# Reading a minibinder's interface with acyl carrier protein

The target is an acyl carrier protein from Methylophilaceae, one of the small proteins that carry growing fatty acid chains.

Target sequence: MTDTLKIISQLIADKLEVDVETIKPESNLTELGMDSLDTFDIIFSAEDTFNIKVPNDKVDIATVQDVANLADALISEQHPK

Starting binder, a 69-residue minibinder: SEAEEKRRRYERNKRRVEFFKRPSPEFAEEMDRSLEAARREGTEEAFARIRRLLEEVAAELIEQARAQQ

Predicted complex (target, then binder):
């Protein structure tokens, strides 16, 4: 089973070119230095990684944990079983 | 290389446009046109133009998402 939070944290770390250990679940995305377009890029990376489609009304995301929770919910909805 | 970097920038913007067109059909033609200009011209000005447009659309999408909460 994949660890969604771990994977999302690595995607963010890769985007920001930082050590993944600096990324905490409670980290606020904008405080990490991501602008709004960077945030969408993470959403796109999650879509590709987890083979999910993120609804446009779910894009107001604050923390790393929020992204992981959203991904978990969508995986459950779109890939039952 | 500089060419590879421009290709990655184009592909990143293309992915953004594809996503933003779903909820923002009123910007779709302008986004497509700006994206094609960036691909064709490859200049910093062309990439800056598409970036500014996408920032406007992103702000609108985030505001719409907040209104749904």
């Amino acid at each position: 089973m994949t660890d969604t939070l771990k994977i999302i944290s690595q995607l963010i770390a890769d985007k920001l070119e930082v050590d993944v250990e600096t990324i905490k679940p409670e980290s606020n995305l904008t405080e990490l230095g991501m602008d709004s377009l960077d945030t969408f890029d993470i959403i796109f990376s999650a879509e590709d990684t987890f083979n999910i489609k993120v609804p446009n009304d779910k894009v107001d995301i604050a923390t790393v944990q929020d992204v992981a929770n959203l991904a978990d919910a969508l995986i459950s909805e779109q890939h039952p079983k | 290389s500089e060419a590879e970097e421009k290709r990655r920038r184009y592909e990143r913007n293309k992915r953004r446009v594809e996503f933003f067109k779903r909820p923002s059909p009123e910007f779709a033609e302008e986004m497509d046109r700006s994206l094609e200009a960036a691909r064709r011209e490859g200049t910093e000005e062309a990439f800056a133009r598409i970036r500014r447009l996408l920032e406007e659309v992103a702000a609108e999408l985030i505001e719409q998402a907040r209104a749904q909460q």

The target's site combines hydrophobic Leu37, Phe40 and Phe44 on helices with acidic Asp41 and Glu47. Neighbouring loops add Asp35 and the stretch from Lys53 to Asp60. The binder meets this surface with helices 1 and 3.

All structures and binding outcomes here come from computer prediction, not laboratory measurement. Each variant mutates the reference, the best binder so far, and is compared with it.

## Phenylalanine 19 to isoleucine, phenylalanine 20 to alanine, leucine 54 to histidine

What happens when helix 1 trades two rings for smaller groups and helix 3 gains a polar one?

Prediction: The variant is predicted to diminish binding greatly, and cannot be placed reliably. In the reference, binder Phe19 and Phe20 share the target's Phe40, while Phe20 and Leu54 cover its Leu37. Poorer hydrophobic packing is a plausible cause, though no single mutation can be blamed.

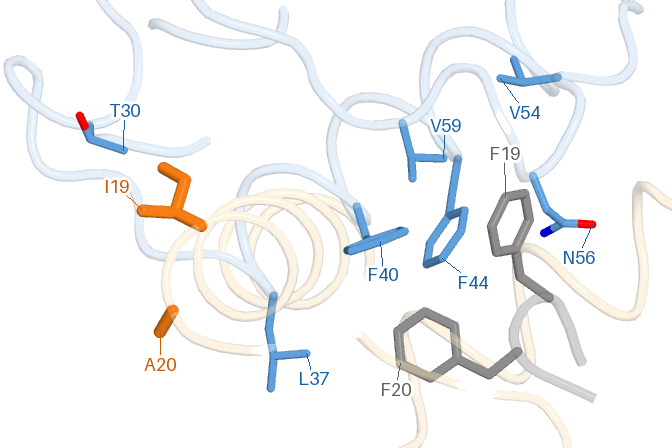
Isoleucine 19 and alanine 20 overlaid on the reference pose near target Leu37, Phe40 and Phe44, with old side chains gray, new ones orange and target residues blue. Only one of the repeated predictions is pictured each time, with dashes for its possible hydrogen bonds; the discussion ignores those that don't recur across predictions.

## Arginine 51 to leucine, glutamate 55 to phenylalanine, glutamine 69 to methionine

How do three hydrophobic replacements fare?

Prediction: Together they are expected to diminish binding sharply, leaving no dependable pose. Binder Arg51 and Glu55 lay against target Leu37, while Gln69 only grazed Asp60. Leucine cannot reproduce Arg51's salt bridge to target Asp35, which may contribute.

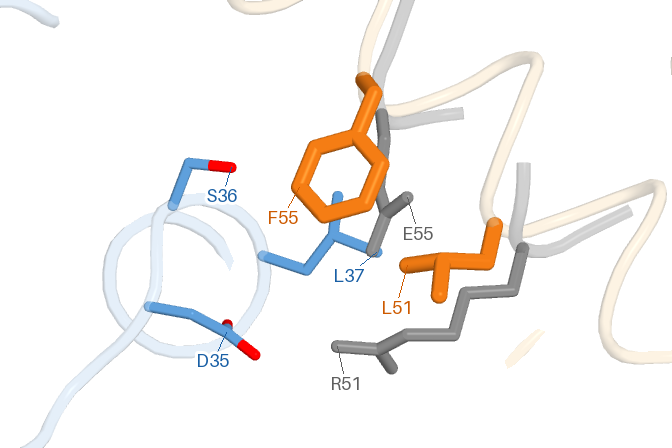
Leucine 51 and phenylalanine 55 overlaid on the reference pose beside target Asp35, Ser36 and Leu37.

## Phenylalanine 20 to isoleucine, arginine 51 to lysine, glutamine 69 to asparagine

What if each replacement keeps its chemical class?

Prediction: Modelled binding is about unchanged, so the reference stays. Binder Ile20 keeps target Phe40 but loses Leu37, Lys51 lacks the Asp35 bridge, and Asn69 settles against Asp60. In this combination, neither the ring nor that bridge appears essential.

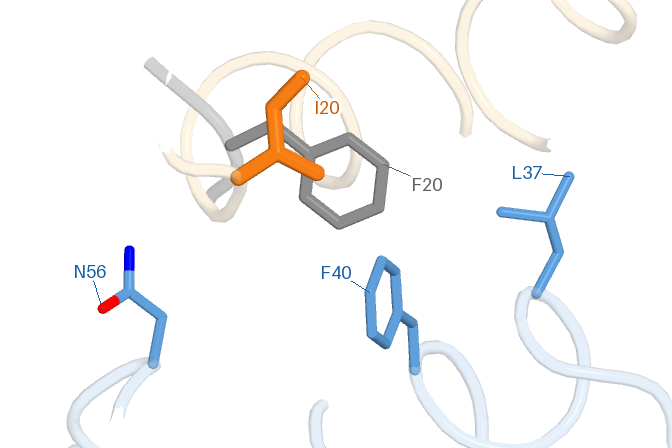
Isoleucine 20 with target Leu37, Phe40 and Asn56.

## Arginine 66 to methionine

Does charge matter near the end of helix 3?

Prediction: This mutation is predicted to diminish binding. Binder Arg66 formed a salt bridge with target Asp60, whereas methionine finds no lasting partner. Its similar length apparently cannot replace the charge.

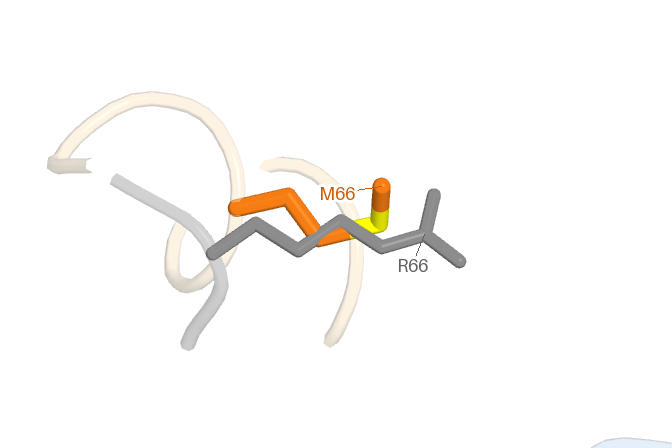
Arginine 66 to methionine, with the old binder overlaid on the new pose and no target residue close enough to draw.

## Arginine 12 to glutamate, arginine 16 to glutamate, leucine 61 to tyrosine

What follows from two charge reversals and an added ring?

Prediction: The set is computed to diminish binding severely, and its placement is uncertain. Both binder arginines met target Asp41, which would likely repel glutamates. Tyrosine may also crowd target Phe40, where Leu61 rested.

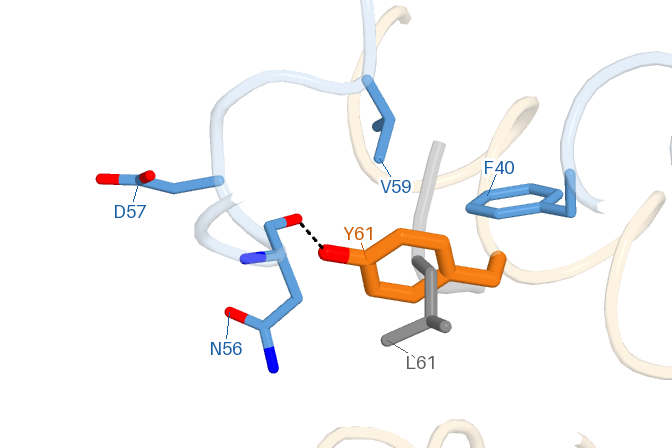
Tyrosine 61 with target Phe40, Asn56, Asp57 and Val59.

## Arginine 16 to valine

How does a short, branched side chain serve here in helix 1?

Prediction: It is predicted to diminish binding greatly, with no reliable pose. Binder Arg16 lay across target Leu37 and Phe44 while pairing with Asp41. Valine has neither the reach nor the charge, and both probably matter.

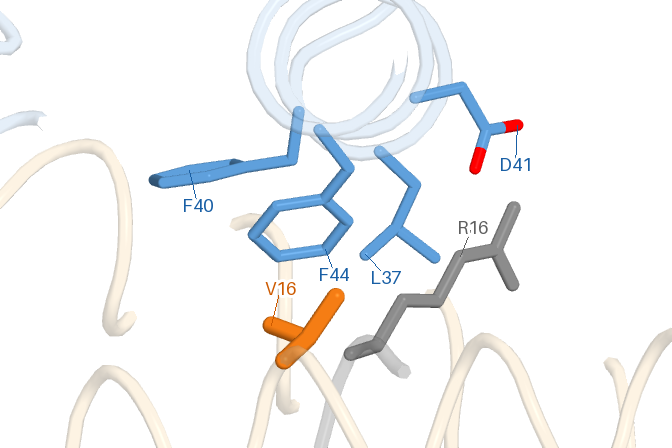
Valine 16 with target Leu37, Phe40, Asp41 and Phe44.

## Leucine 54 to isoleucine

What does moving one methyl group in helix 3 do?

Prediction: It is expected to diminish binding steeply. Binder Ile54 still touches target Leu37, but Phe20 loses Leu37 and Arg22 loses its bridge to target Glu47. Branching nearer the backbone may disturb the surrounding fit.

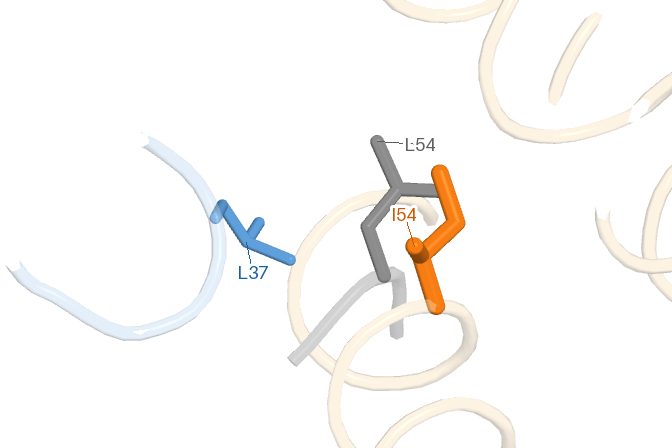
Isoleucine 54 beside target Leu37.

## Arginine 12 to leucine, phenylalanine 19 to tyrosine

How does helix 1 respond to losing a charge and gaining a hydroxyl?

Prediction: Computed binding holds about level, and the reference stays. Binder Leu12 touches target Phe44 instead of Asp41. Tyr19 keeps Phe40 and Phe44 and hydrogen-bonds to the target's Val54 backbone. Lost salt bridges at binder Arg22 and Arg66 may offset such gains.

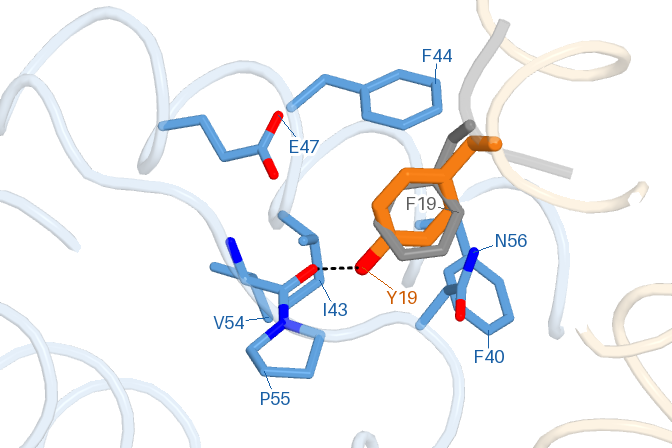
Tyrosine 19 with target Phe40, Phe44, Val54 and Asn56.

## Serine 24 to leucine, glutamate 63 to alanine

What about removing polar groups from a loop and helix 3?

Prediction: The pair is predicted to boost binding and becomes the reference. Neither position steadily touches the target, before or after. Binder Leu61 and Ile62 now reach target Val59 as Phe19 leaves it, so the benefit seems indirect.

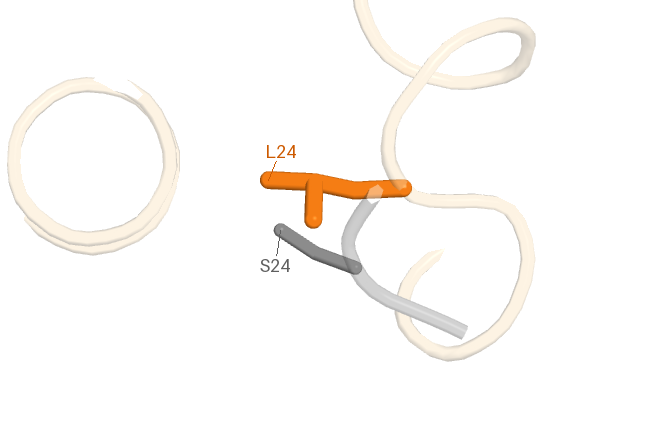
Serine 24 to leucine, with no target residue close enough to draw.

## Arginine 16 to asparagine, alanine 58 to methionine, alanine 65 to asparagine

What if one helix 1 side chain shrinks while two on helix 3 grow?

Prediction: This is modelled to diminish binding greatly. Binder Asn16 keeps target Phe44 but loses Leu37 and the Asp41 bridge, consistent with the valine result. Met58 adds contact with target Ser36, and Asn65 hydrogen-bonds to the Asn56 backbone, apparently without compensating.

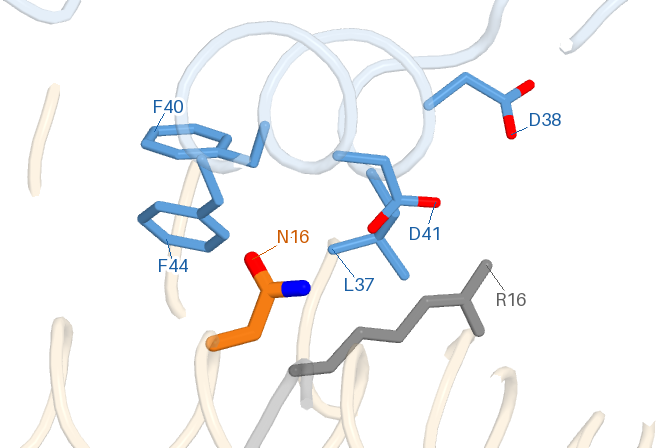
Asparagine 16 with target Leu37, Phe40, Asp41 and Phe44.

## Phenylalanine 20 to tryptophan

How does a larger ring fare in helix 1?

Prediction: Tryptophan is predicted to diminish binding drastically, and the pose becomes uncertain. Binder Phe20 fitted against target Leu37 and Phe40, where a double ring may simply lack room.

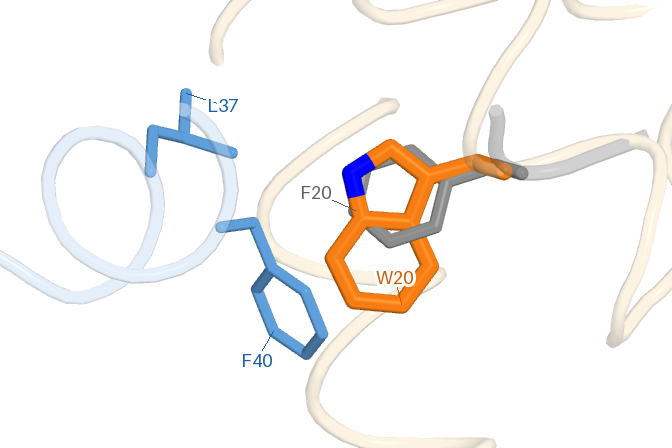
Tryptophan 20 overlaid on the reference pose beside target Leu37 and Phe40.

## Phenylalanine 19 to tyrosine, phenylalanine 20 to methionine, isoleucine 62 to glutamate

What comes of altering both rings and adding an acid to helix 3?

Prediction: The trio is expected to diminish binding markedly. Binder Tyr19 and Met20 retain only target Phe40. Glu62 loses isoleucine's packing against target Phe40, Val59 and Asp60, and binder Arg66 loses Asp60. Since Tyr19 was tolerated in another combination, the acid is a reasonable but unproven suspect.

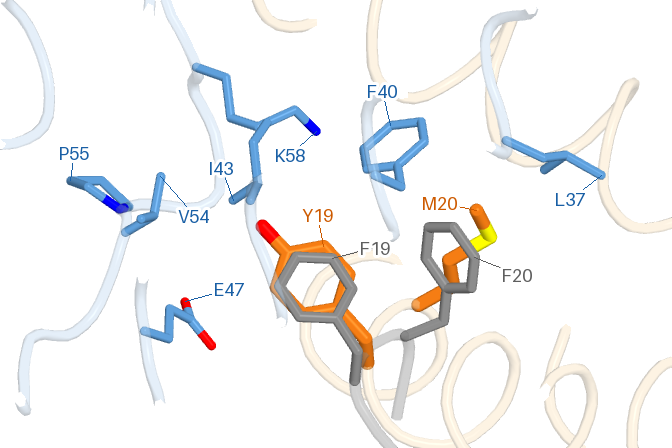
Tyrosine 19 and methionine 20 with target Leu37, Phe40, Ile43 and Glu47.

## Proline 23 to glutamine

What does a flexible amide do at the end of helix 1?

Prediction: Predicted binding barely moves, leaving the reference in place. Binder Gln23 touches target Asn56, as proline did, and adds a hydrogen bond to the Val54 backbone. Such a bond may merely replace one with water.

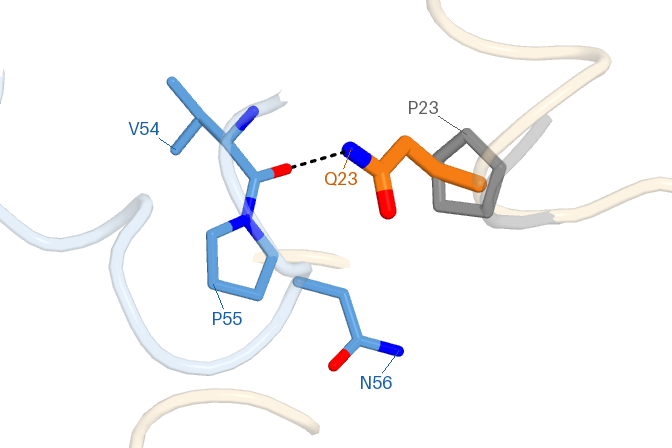
Glutamine 23 with target Val54, Pro55 and Asn56.

## Alanine 58 to glycine

What happens when a helix 3 side chain disappears?

Prediction: Glycine is predicted to boost binding and is carried forward. Binder Ala58 pressed against target Phe40, which glycine only brushes. Although glycine usually destabilizes helices, the extra room may suit that ring.

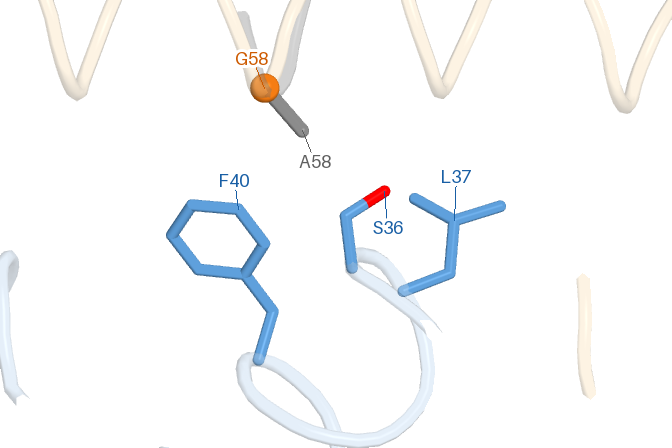
Alanine 58 to glycine beside target Ser36, Leu37 and Phe40.

## Leucine 61 to isoleucine, arginine 66 to phenylalanine

How does helix 3 take a shifted branch and a new ring?

Prediction: These are computed to diminish binding greatly. Binder Ile61 keeps target Phe40 but loses Val59. Phe66 touches target Asp60 yet, like methionine, cannot form the salt bridge. Either loss could contribute.

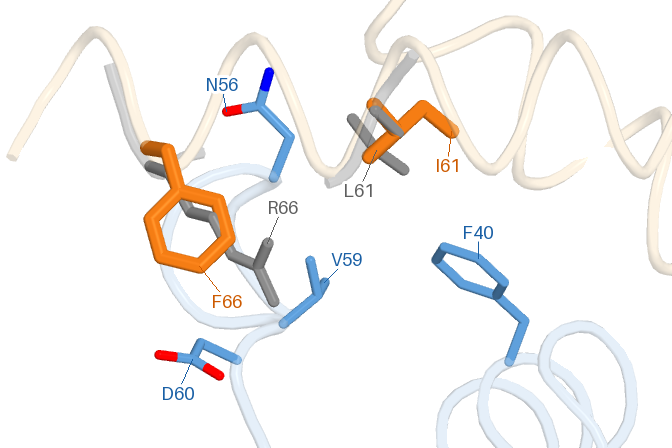
Isoleucine 61 and phenylalanine 66 with target Phe40, Asn56, Val59 and Asp60.

## Arginine 22 to glutamate, proline 23 to alanine, alanine 59 to aspartate

What do an alanine and an acid on each contacting helix bring?

Prediction: The combination is predicted to boost binding and becomes the reference. Binder Arg22 paired with target Glu47 but sat near positive Lys53. Glu22 bridges to that lysine, while binder Arg15 takes up Glu47. Ala23 keeps target Asn56, and Asp59 hydrogen-bonds to target Ser36, where alanine had no steady contact. Better polar matching plausibly helps, though the credit is shared.

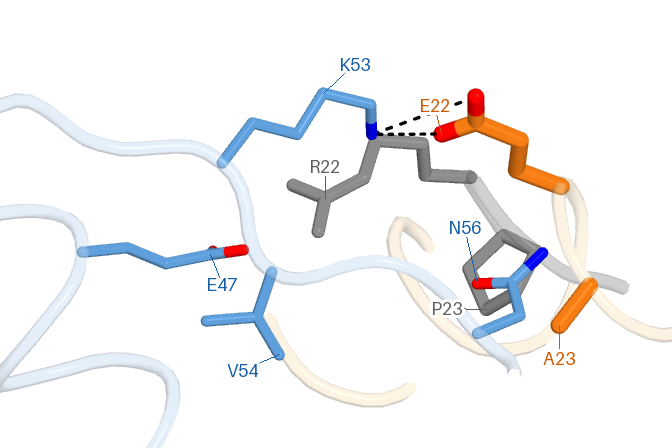
Glutamate 22 and alanine 23 with target Glu47, Lys53, Val54 and Asn56.

## What this target wants

The best design overall: SEAEEKRRRYERNKRRVEFFKEALPEFAEEMDRSLEAARREGTEEAFARIRRLLEEVGDELIAQARAQQ

It carries Glu22, Ala23, Leu24, Gly58, Asp59 and Ala63. Its modelled interface is confident, and it is predicted to bind far better than the start.

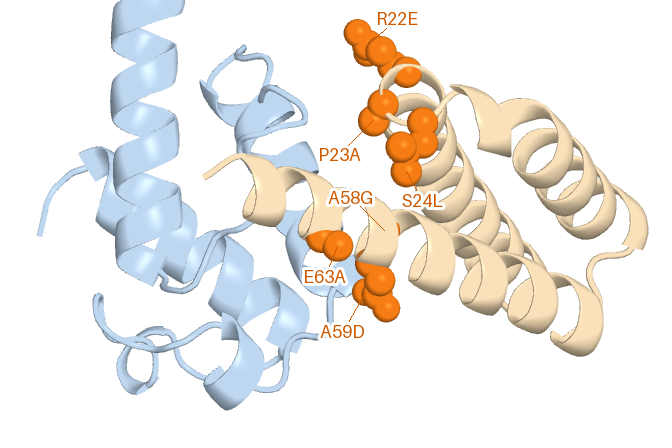
The whole complex, with the target pale blue, the binder pale orange and side chains that differ from the start as orange spheres.

The predictions favor a closely fitted hydrophobic centre, with binder Phe19, Phe20, Leu54, Leu61 and Ile62 covering the target's Leu37, Phe40, Phe44 and Val59. Tiny glycine is preferred at binder position 58.

Around that centre, they favor matched charges: binder Arg16 with target Asp41, and Arg66 with Asp60. As part of one combination, they also favor binder Glu22 facing target Lys53 and Asp59 facing Ser36. Binder positions 12, 23 and 51 appear more forgiving.

They argue against shortening binder Arg16, neutralizing Arg66, enlarging Phe20 to tryptophan or replacing Leu54 with isoleucine.